The target is a transglycosylase SLT domain-containing protein from Gammaproteobacteria.

Target sequence: MNESQISAIATRCAAEHGIPLPILLGVIQVESGDSTWASRYEAHYRWTVNARTGRPLTLTATQARAGRAPDGFPAPDAGEVGYFSTADTEYVHQKTSWGAMQVIGAVAREHGFMHELPMLCDPQYGIDIGARHLARLHDRFGAQHGWAGALDAYNDGTARIERPVDYPHKVARTSPDAKALIFPKPDRAA

Starting binder sequence: SKVEKVGKEAHETLMELAKENPDNPSLKKFADKVLKEAEESKKTGDFDELYKIAQDLAAENSPFDMKIMGAVKTFMEKLDKLEEEAAK

Here is the predicted structure of the unmutated complex.
């Protein structure tokens, strides 16, 4: 898929999810440099989801490092999703960052994405889910911490953000039109 | 003890969330369990039941409830530190 096709998808997703386009393009550039087939195993990631119920199925640090699914970790129900998988495959796929926005598979499951997780490498799915996730983080953290807080949460997955770290600065450097949106000048005292 | 302090902190967080969410009975249930299991973990040196409380709390709630998921994350990270110290 070429740069203009990715840009068109990002434009639609930014409008649909209420994300300033320069921010979304900056995230895409930082995460993959527009490489739609990028994948990266996150061996320590532990915030996995029960693929059959949609509920959290969190791992201990030991279970995350094990490299295989713990007992009782479900695969998707083949009769409902229309494909076959295994618990170990789902475990590994949920702990992998996929595609143009490097969406963690578990995060996609939280948003109800039930296709094969490597399909997040198709930018029509991956950018849509990534933008949806970023919008939700902005809804949660944006009033207090702005887009810098949402971007920090996108990168590190924390539910609590005290200050921006390196990631929001990386996005601003990569997408200069986003800089004033991520780091607005302070208001004058009211 | 360190494990009892971690259990008390988690208890206080869950009780505060329970006040904010009176229709969610699982919060008080897990707040009570965490104190009990922290006392048992002090005696045994085994933190498995405390981890199970965190996992069950997460499983009974929405992944989008960032206050509950944040409490789960904080609790599990503090348990990780205790377990690392105990393994030395």
């Amino acid at each position: 898929m070429n740069e203009s096709q990715i840009s068109a998808i990002a434009t639609r997703c930014a409008a649909e999810h209420g994300i300033p386009l320069p921010i979304l393009l900056g995230v895409i550039q930082v995460e993959s440099g527009d490489s739609t087939w990028a994948s990266r195993y996150e061996a320590h990631y532990r915030w996995t989801v029960n693929a059959r119920t949609g509920r959290p199925l969190t791992l201990t640090a030991t279970q995350a490092r094990a490299g295989r699914a713990p007992d009782g970790f479900p695969a998707p129900d083949a009769g409902e999703v229309g494909y076959f998988s295994t618990a170990d495959t789902e475990y590994v796929h949920q702990k992998t960052s996929w595609g143009a926005m490097q969406v963690i598979g578990a995060v996609a499951r939280e948003h109800g994405f039930m296709h094969e997780l490597p399909m997040l490498c198709d930018p029509q799915y991956g950018i849509d889910i990534g933008a949806r996730h970023l919008a939700r983080l902005h809804d949660r953290f944006g009033a207090q911490h702005g887009w810098a807080g949402a971007l920090d949460a996108y990168n590190d997955g924390t539910a609590r953000i005290e200050r921006p770290v390196d990631y929001p600065h990386k996005v601003a450097r990569t997408s200069p039109d986003a800089k004033a949106l991520i780091f607005p000048k302070p208001d004058r005292a009211a | 003890s360190k494990v009892e302090k971690v259990g008390k902190e988690a208890h206080e967080t869950l009780m505060e969330l329970a006040k904010e969410n009176p229709d969610n009975p699982s919060l008080k249930k897990f707040a009570d369990k965490v104190l009990k299991e922290a006392e048992e973990s002090k005696k045994t040196g085994d933190f498995d039941e405390l981890y199970k409380i965190a996992q069950d709390l997460a499983a009974e709630n929405s992944p989008f409830d960032m206050k509950i998921m944040g409490a789960v994350k904080t609790f599990m990270e503090k348990l990780d530190k205790l377990e690392e110290e105990a393994a030395k």

All structures and effects described here come from computation, and none has been measured by experiment.

The first trial makes the substitutions S62D and K73R in the binder. Ser62, in a loop, grazes the target's Arg55, while Lys73, on helix 4, rests against the target's Trp47. The variant is expected to be a weaker binder and is set aside. Both new residues keep these contacts, and the binder gains backbone hydrogen bonds to the target's Arg55 and Arg140, so the contacts do not explain the decline.

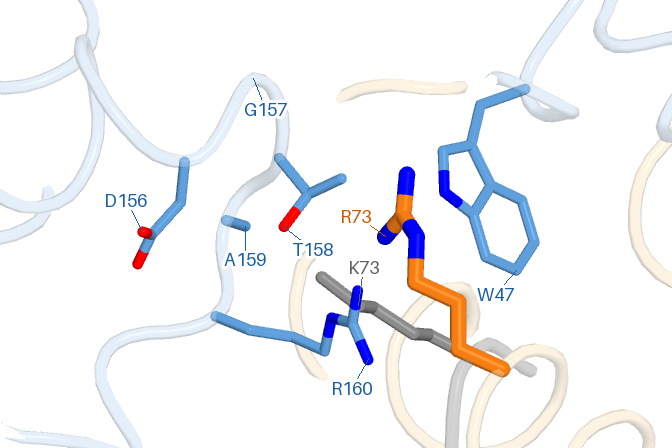
K73R near the target's Trp47 and residues Asp156 to Arg160, with the old side chain gray, the new one orange and target residues blue. Here and below, any dashes link polar atoms that lie close in one sampled model; a bond that most other predictions lack is treated as absent in the text.

The second trial pairs Y51Q with E60A, both on helix 3. Tyr51 lies against the target's Thr60, and the backbone of Glu60 hydrogen-bonds to the target's Arg55. Predicted binding is stronger, making this the best design so far. Gln51 still meets Thr60, while Ala60 only brushes Arg55. Elsewhere, the binder's Met66 gains the target's Leu137 and its Met76 leaves Trp47. A small shift in seating may help, but neither substitution can be credited alone.

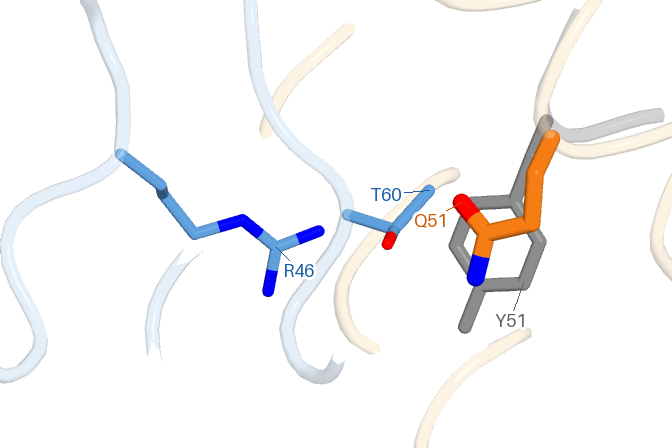
Y51Q beside the target's Arg46 and Thr60.

Next come Q51R and E77D. Gln51 contacts the target's Thr60, and Glu77, on helix 4, lightly touches the target's Trp47. The pair is predicted to weaken binding greatly, and the variant cannot be placed reliably on the target. Arg51 might be repelled by the target's nearby Arg46, though Asp77, a poor helix former, could also be responsible.

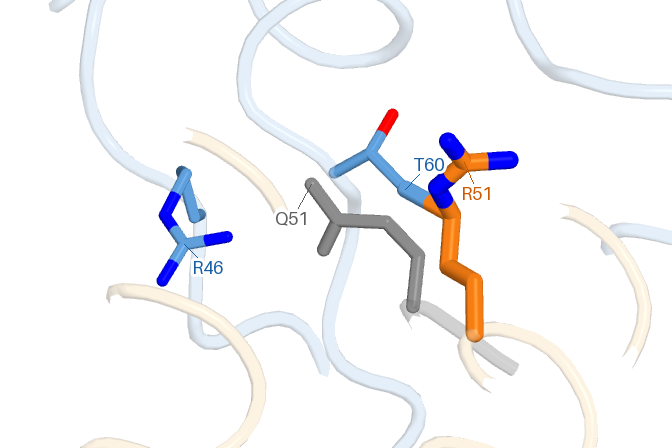
Q51R with the target's Arg46 and Thr60.

The fourth trial revisits those two residues with Q51N and E77R. Predicted binding is essentially unchanged, and the best design so far stands. Asn51 keeps the contact with Thr60 and Arg77 skims Trp47, although the binder's Met66 loses Leu137. A shorter amide at 51 and a reversed charge at 77 seem tolerable, at least together.

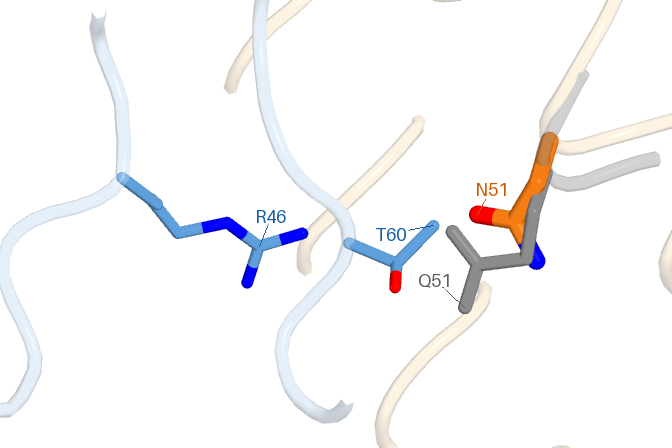
Q51N with the target's Arg46 and Thr60.

The fifth trial makes one substitution, K67D, on helix 4, where Lys67 has only a glancing contact with the target's Arg140. It is predicted to boost binding and is carried forward. Asp67 forms a salt bridge with Arg140, and the neighboring Met66 adds a contact with the target's Arg136. Replacing a like charge with an opposite one probably accounts for the gain.

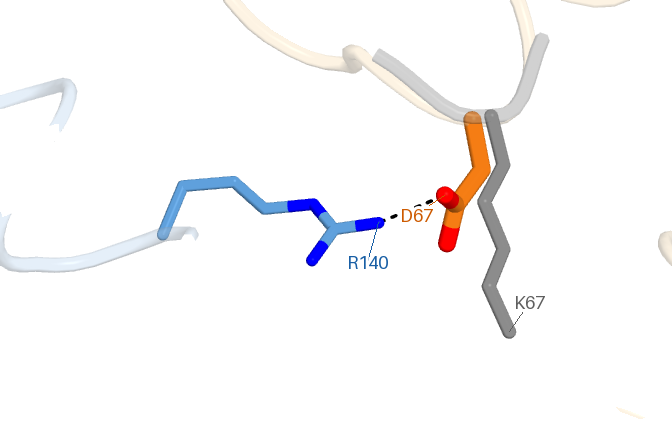
K67D and the target's Arg140.

The sixth trial combines K73Y and D80A. Lys73 lies on the target's Trp47, and Asp80, further along helix 4, forms a salt bridge with the target's Arg46. The result is expected to be a much weaker binder, with no dependable bound structure. Alanine cannot make the salt bridge, and tyrosine may fit poorly against Trp47, but their effects cannot be separated.

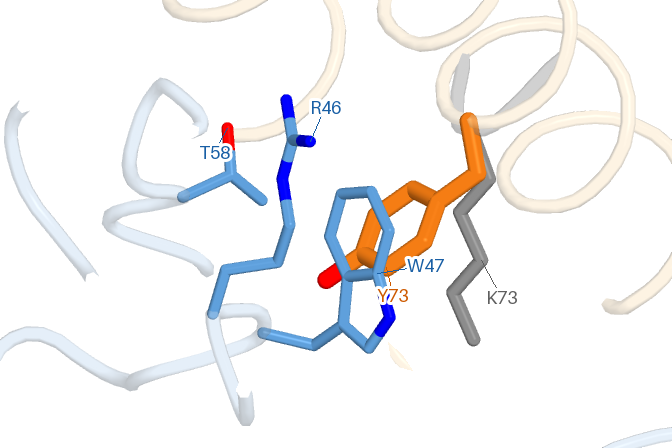
K73Y, laid onto the earlier design's pose, with the target's Arg46, Trp47 and Thr58.

In the seventh trial, A58I joins S62D. Ala58, on helix 3, sits at the edge of contact with the target's Pro56 and Thr58, as Ser62 does with Arg55 and Pro56. Predicted binding is far weaker, and the binder's position becomes uncertain. Isoleucine may be too bulky here, though Asp62, also present in the first trial, may share the blame.

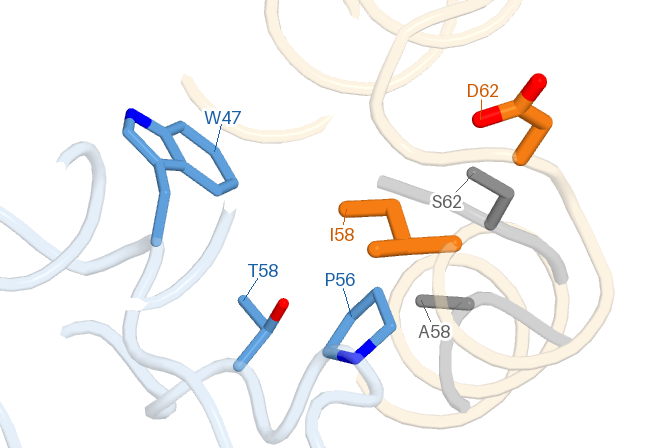
A58I and S62D near the target's Trp47, Pro56 and Thr58.

The eighth trial introduces Q55Y and K73I. Gln55, on helix 3, hydrogen-bonds to the target's Gln63 and the backbone of Thr58, while Lys73 covers Trp47. These substitutions are predicted to diminish binding sharply, and no trustworthy complex emerges. Tyrosine is unlikely to reproduce both bonds of an amide, and the shorter, branched isoleucine may not reach across the tryptophan.

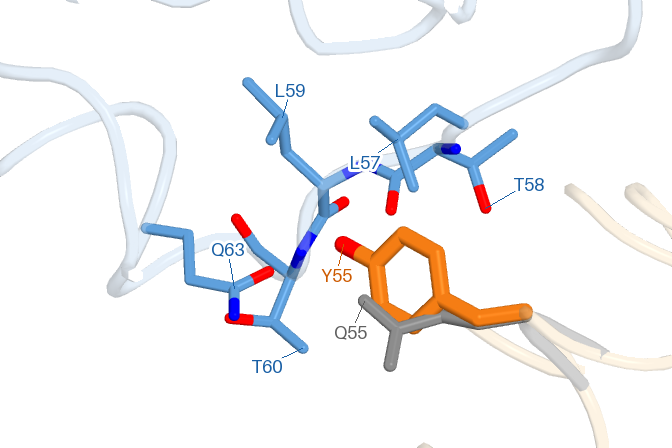
Q55Y, laid onto the earlier design's pose, with the target's Thr58, Thr60 and Gln63.

The ninth trial tests P63A alone. Pro63, in the loop between helices 3 and 4, nestles against the target's Pro56 and Glu110. This is predicted to weaken binding severely. Ala63 retains Glu110 but loses Pro56. The proline ring probably supplies both a nonpolar contact and the stiffness that holds the loop in shape.

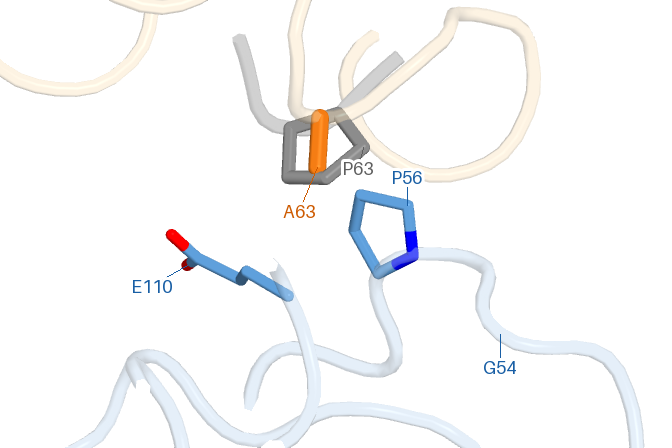
P63A among the target's Gly54, Pro56 and Glu110.

The tenth trial brings N61Q and M76D. The backbone of the loop residue Asn61 hydrogen-bonds to the target's Arg55, and Met76, on helix 4, now lies against the target's Thr58 and Thr60. Predicted binding is much weaker, leaving the bound arrangement unresolved. A short, charged aspartate may be a poor substitute for methionine's packing, although Gln61 could also disturb the loop.

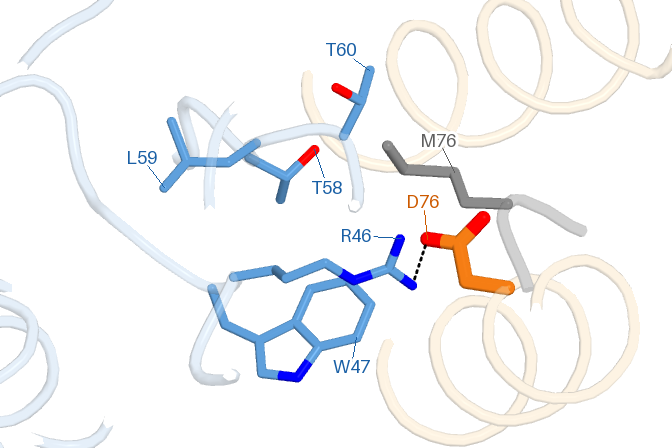
M76D with the target's Arg46, Trp47, Thr58 and Thr60.

Then F64W is tried with D80Y. Phe64, in the loop, fits against the target's Glu110, His111 and Arg136, while Asp80 pairs with Arg46. The variant is expected to be a far weaker binder and finds no convincing placement. The larger ring may crowd its site, and tyrosine removes the charge at 80. Either could explain the loss.

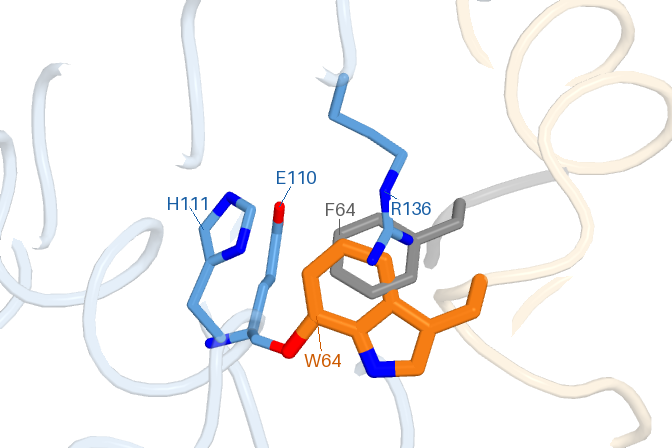
F64W with the target's Glu110, His111 and Arg136.

The twelfth trial, D67R, replaces the aspartate that forms a salt bridge with the target's Arg140. The substitution is predicted to diminish binding. Arg67 makes only marginal contact with Arg140, and a new salt bridge between the binder's Glu77 and the target's Arg160 does not make up the difference. With both lysine and arginine behind aspartate, position 67 appears to favor negative charge.

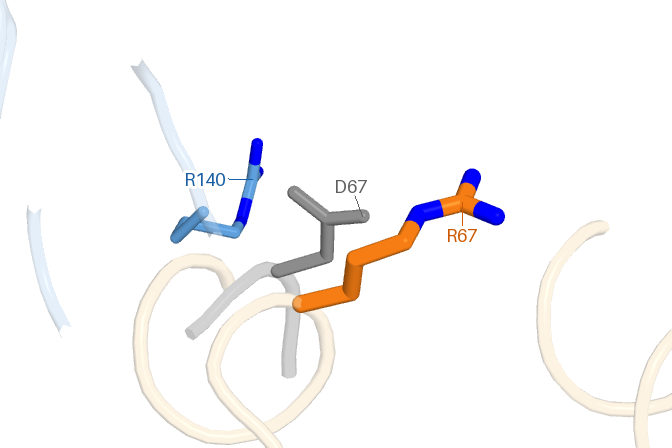
D67R and the target's Arg140.

The thirteenth trial makes K73E and M76Q, at the residues that meet the target's Trp47 and its Thr58 and Thr60, respectively. Predicted binding is far weaker. Glu73 still lies on Trp47, while Gln76 contacts the target's Arg46 and hydrogen-bonds to Thr58. A negative charge may suit the electron-rich tryptophan ring less than lysine does, and the new hydrogen bond may not repay the loss of nonpolar packing.

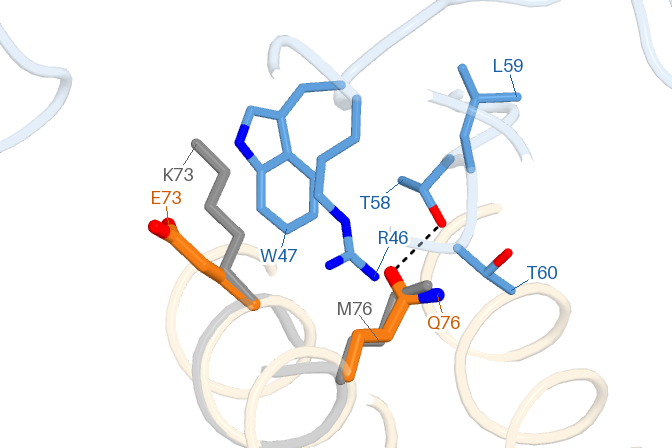
M76Q and K73E with the target's Arg46, Trp47, Thr58 and Thr60.

The fourteenth trial couples P63I with K73H. Pro63 touches the target's Pro56 and Glu110, and Lys73 touches its Trp47. Together they are predicted to weaken binding greatly, and the modelled complex is unreliable. Isoleucine is nonpolar but, like alanine, lacks proline's backbone constraint, which may be what the loop needs. His73 could contribute too.

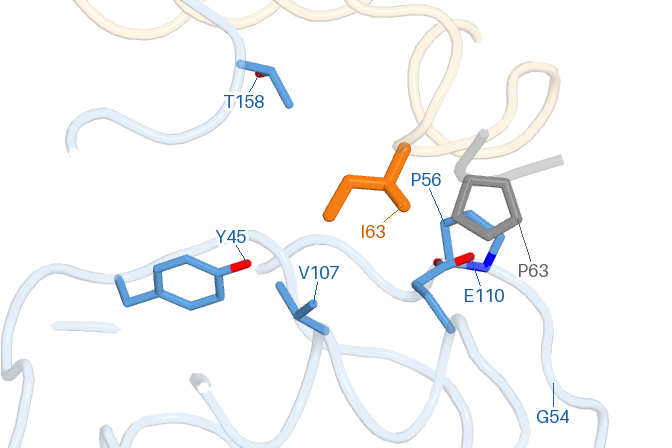
P63I with the target's Pro56, Val107 and Glu110.

The fifteenth trial makes M66Y and G70E on helix 4. Met66 sits against the target's Arg136, Leu137, Arg140 and Phe141, whereas Gly70 has no lasting contact. The pair is predicted to strengthen binding and becomes the best design so far. Tyr66 meets the same residues, and Glu70 just reaches the target's Thr158. An aromatic ring may fill this patch more fully, and glutamate may steady the helix better than glycine, but the credit cannot be divided.

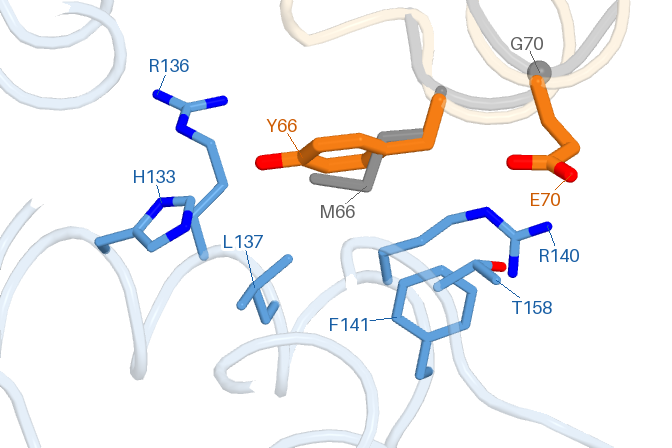
M66Y and G70E with the target's Arg136, Leu137, Arg140, Phe141 and Thr158.

The sixteenth trial adds A59G and M69F. The backbone of Ala59, on helix 3, hydrogen-bonds to the target's Arg55, and Met69, on helix 4, leans on the target's Pro56. This variant is expected to be a weaker binder. Phe69 extends its contacts to the target's Trp47 and Thr58, but Gly59 loses the hydrogen bond and only grazes Arg55 and Pro56. Glycine may loosen the helix, or the ring may crowd the interface.

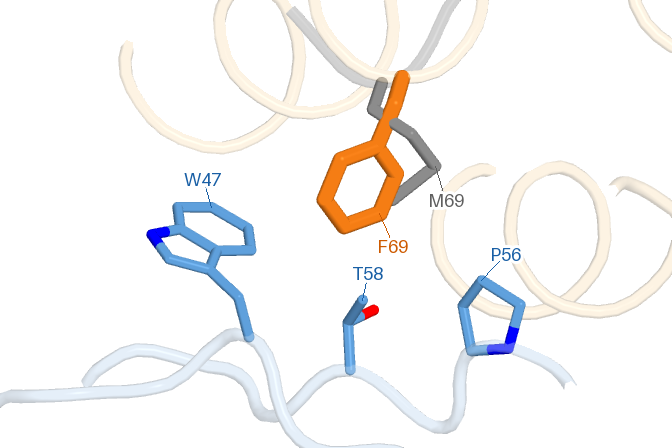
M69F with the target's Trp47, Pro56 and Thr58.

The best design overall is that of the fifteenth trial, carrying Y51Q, E60A, M66Y, K67D and G70E. It is expected to be a much stronger binder than the starting design, and its interface is predicted with confidence.

Final binder sequence: SKVEKVGKEAHETLMELAKENPDNPSLKKFADKVLKEAEESKKTGDFDELQKIAQDLAAANSPFDYDIMEAVKTFMEKLDKLEEEAAK

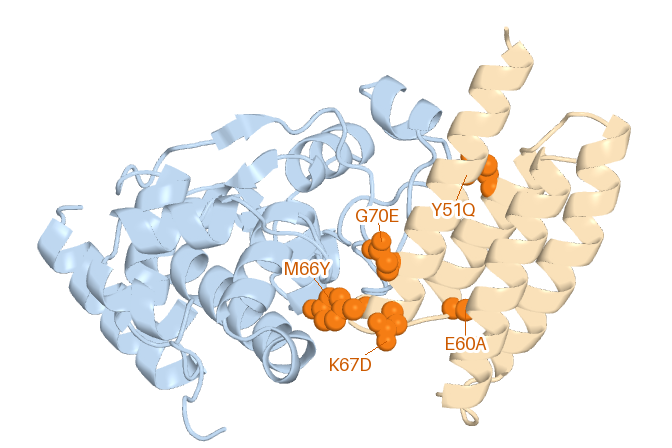
The final complex, with the target pale blue, the binder pale orange and side chains that differ from the start as orange spheres.

For this target, the predictions most directly favor a proline at binder position 63, against Pro56 and Glu110, and an acidic residue at 67, facing Arg140. Around them, the favored design places aromatic rings at 64, beside Glu110, His111 and Arg136, and at 66, on Arg136, Leu137, Arg140 and Phe141. Its helix 3 offers an amide at 51 to Thr60, glutamine at 55 to Thr58 and Gln63, and the backbones of alanines 59 and 60 to Arg55. Its helix 4 sets methionines at 69 and 76 against Pro56 and the two threonines, lysine at 73 against Trp47, and aspartate at 80 against Arg46.

The predictions argue against replacing Pro63 or putting a positive charge at 67. More tentatively, since these substitutions came in pairs, they discourage extra bulk at 55, 58, 64 or 69, arginine at 51, glycine at 59, aspartate at 62, polar residues at 76, and the loss of Lys73 or Asp80.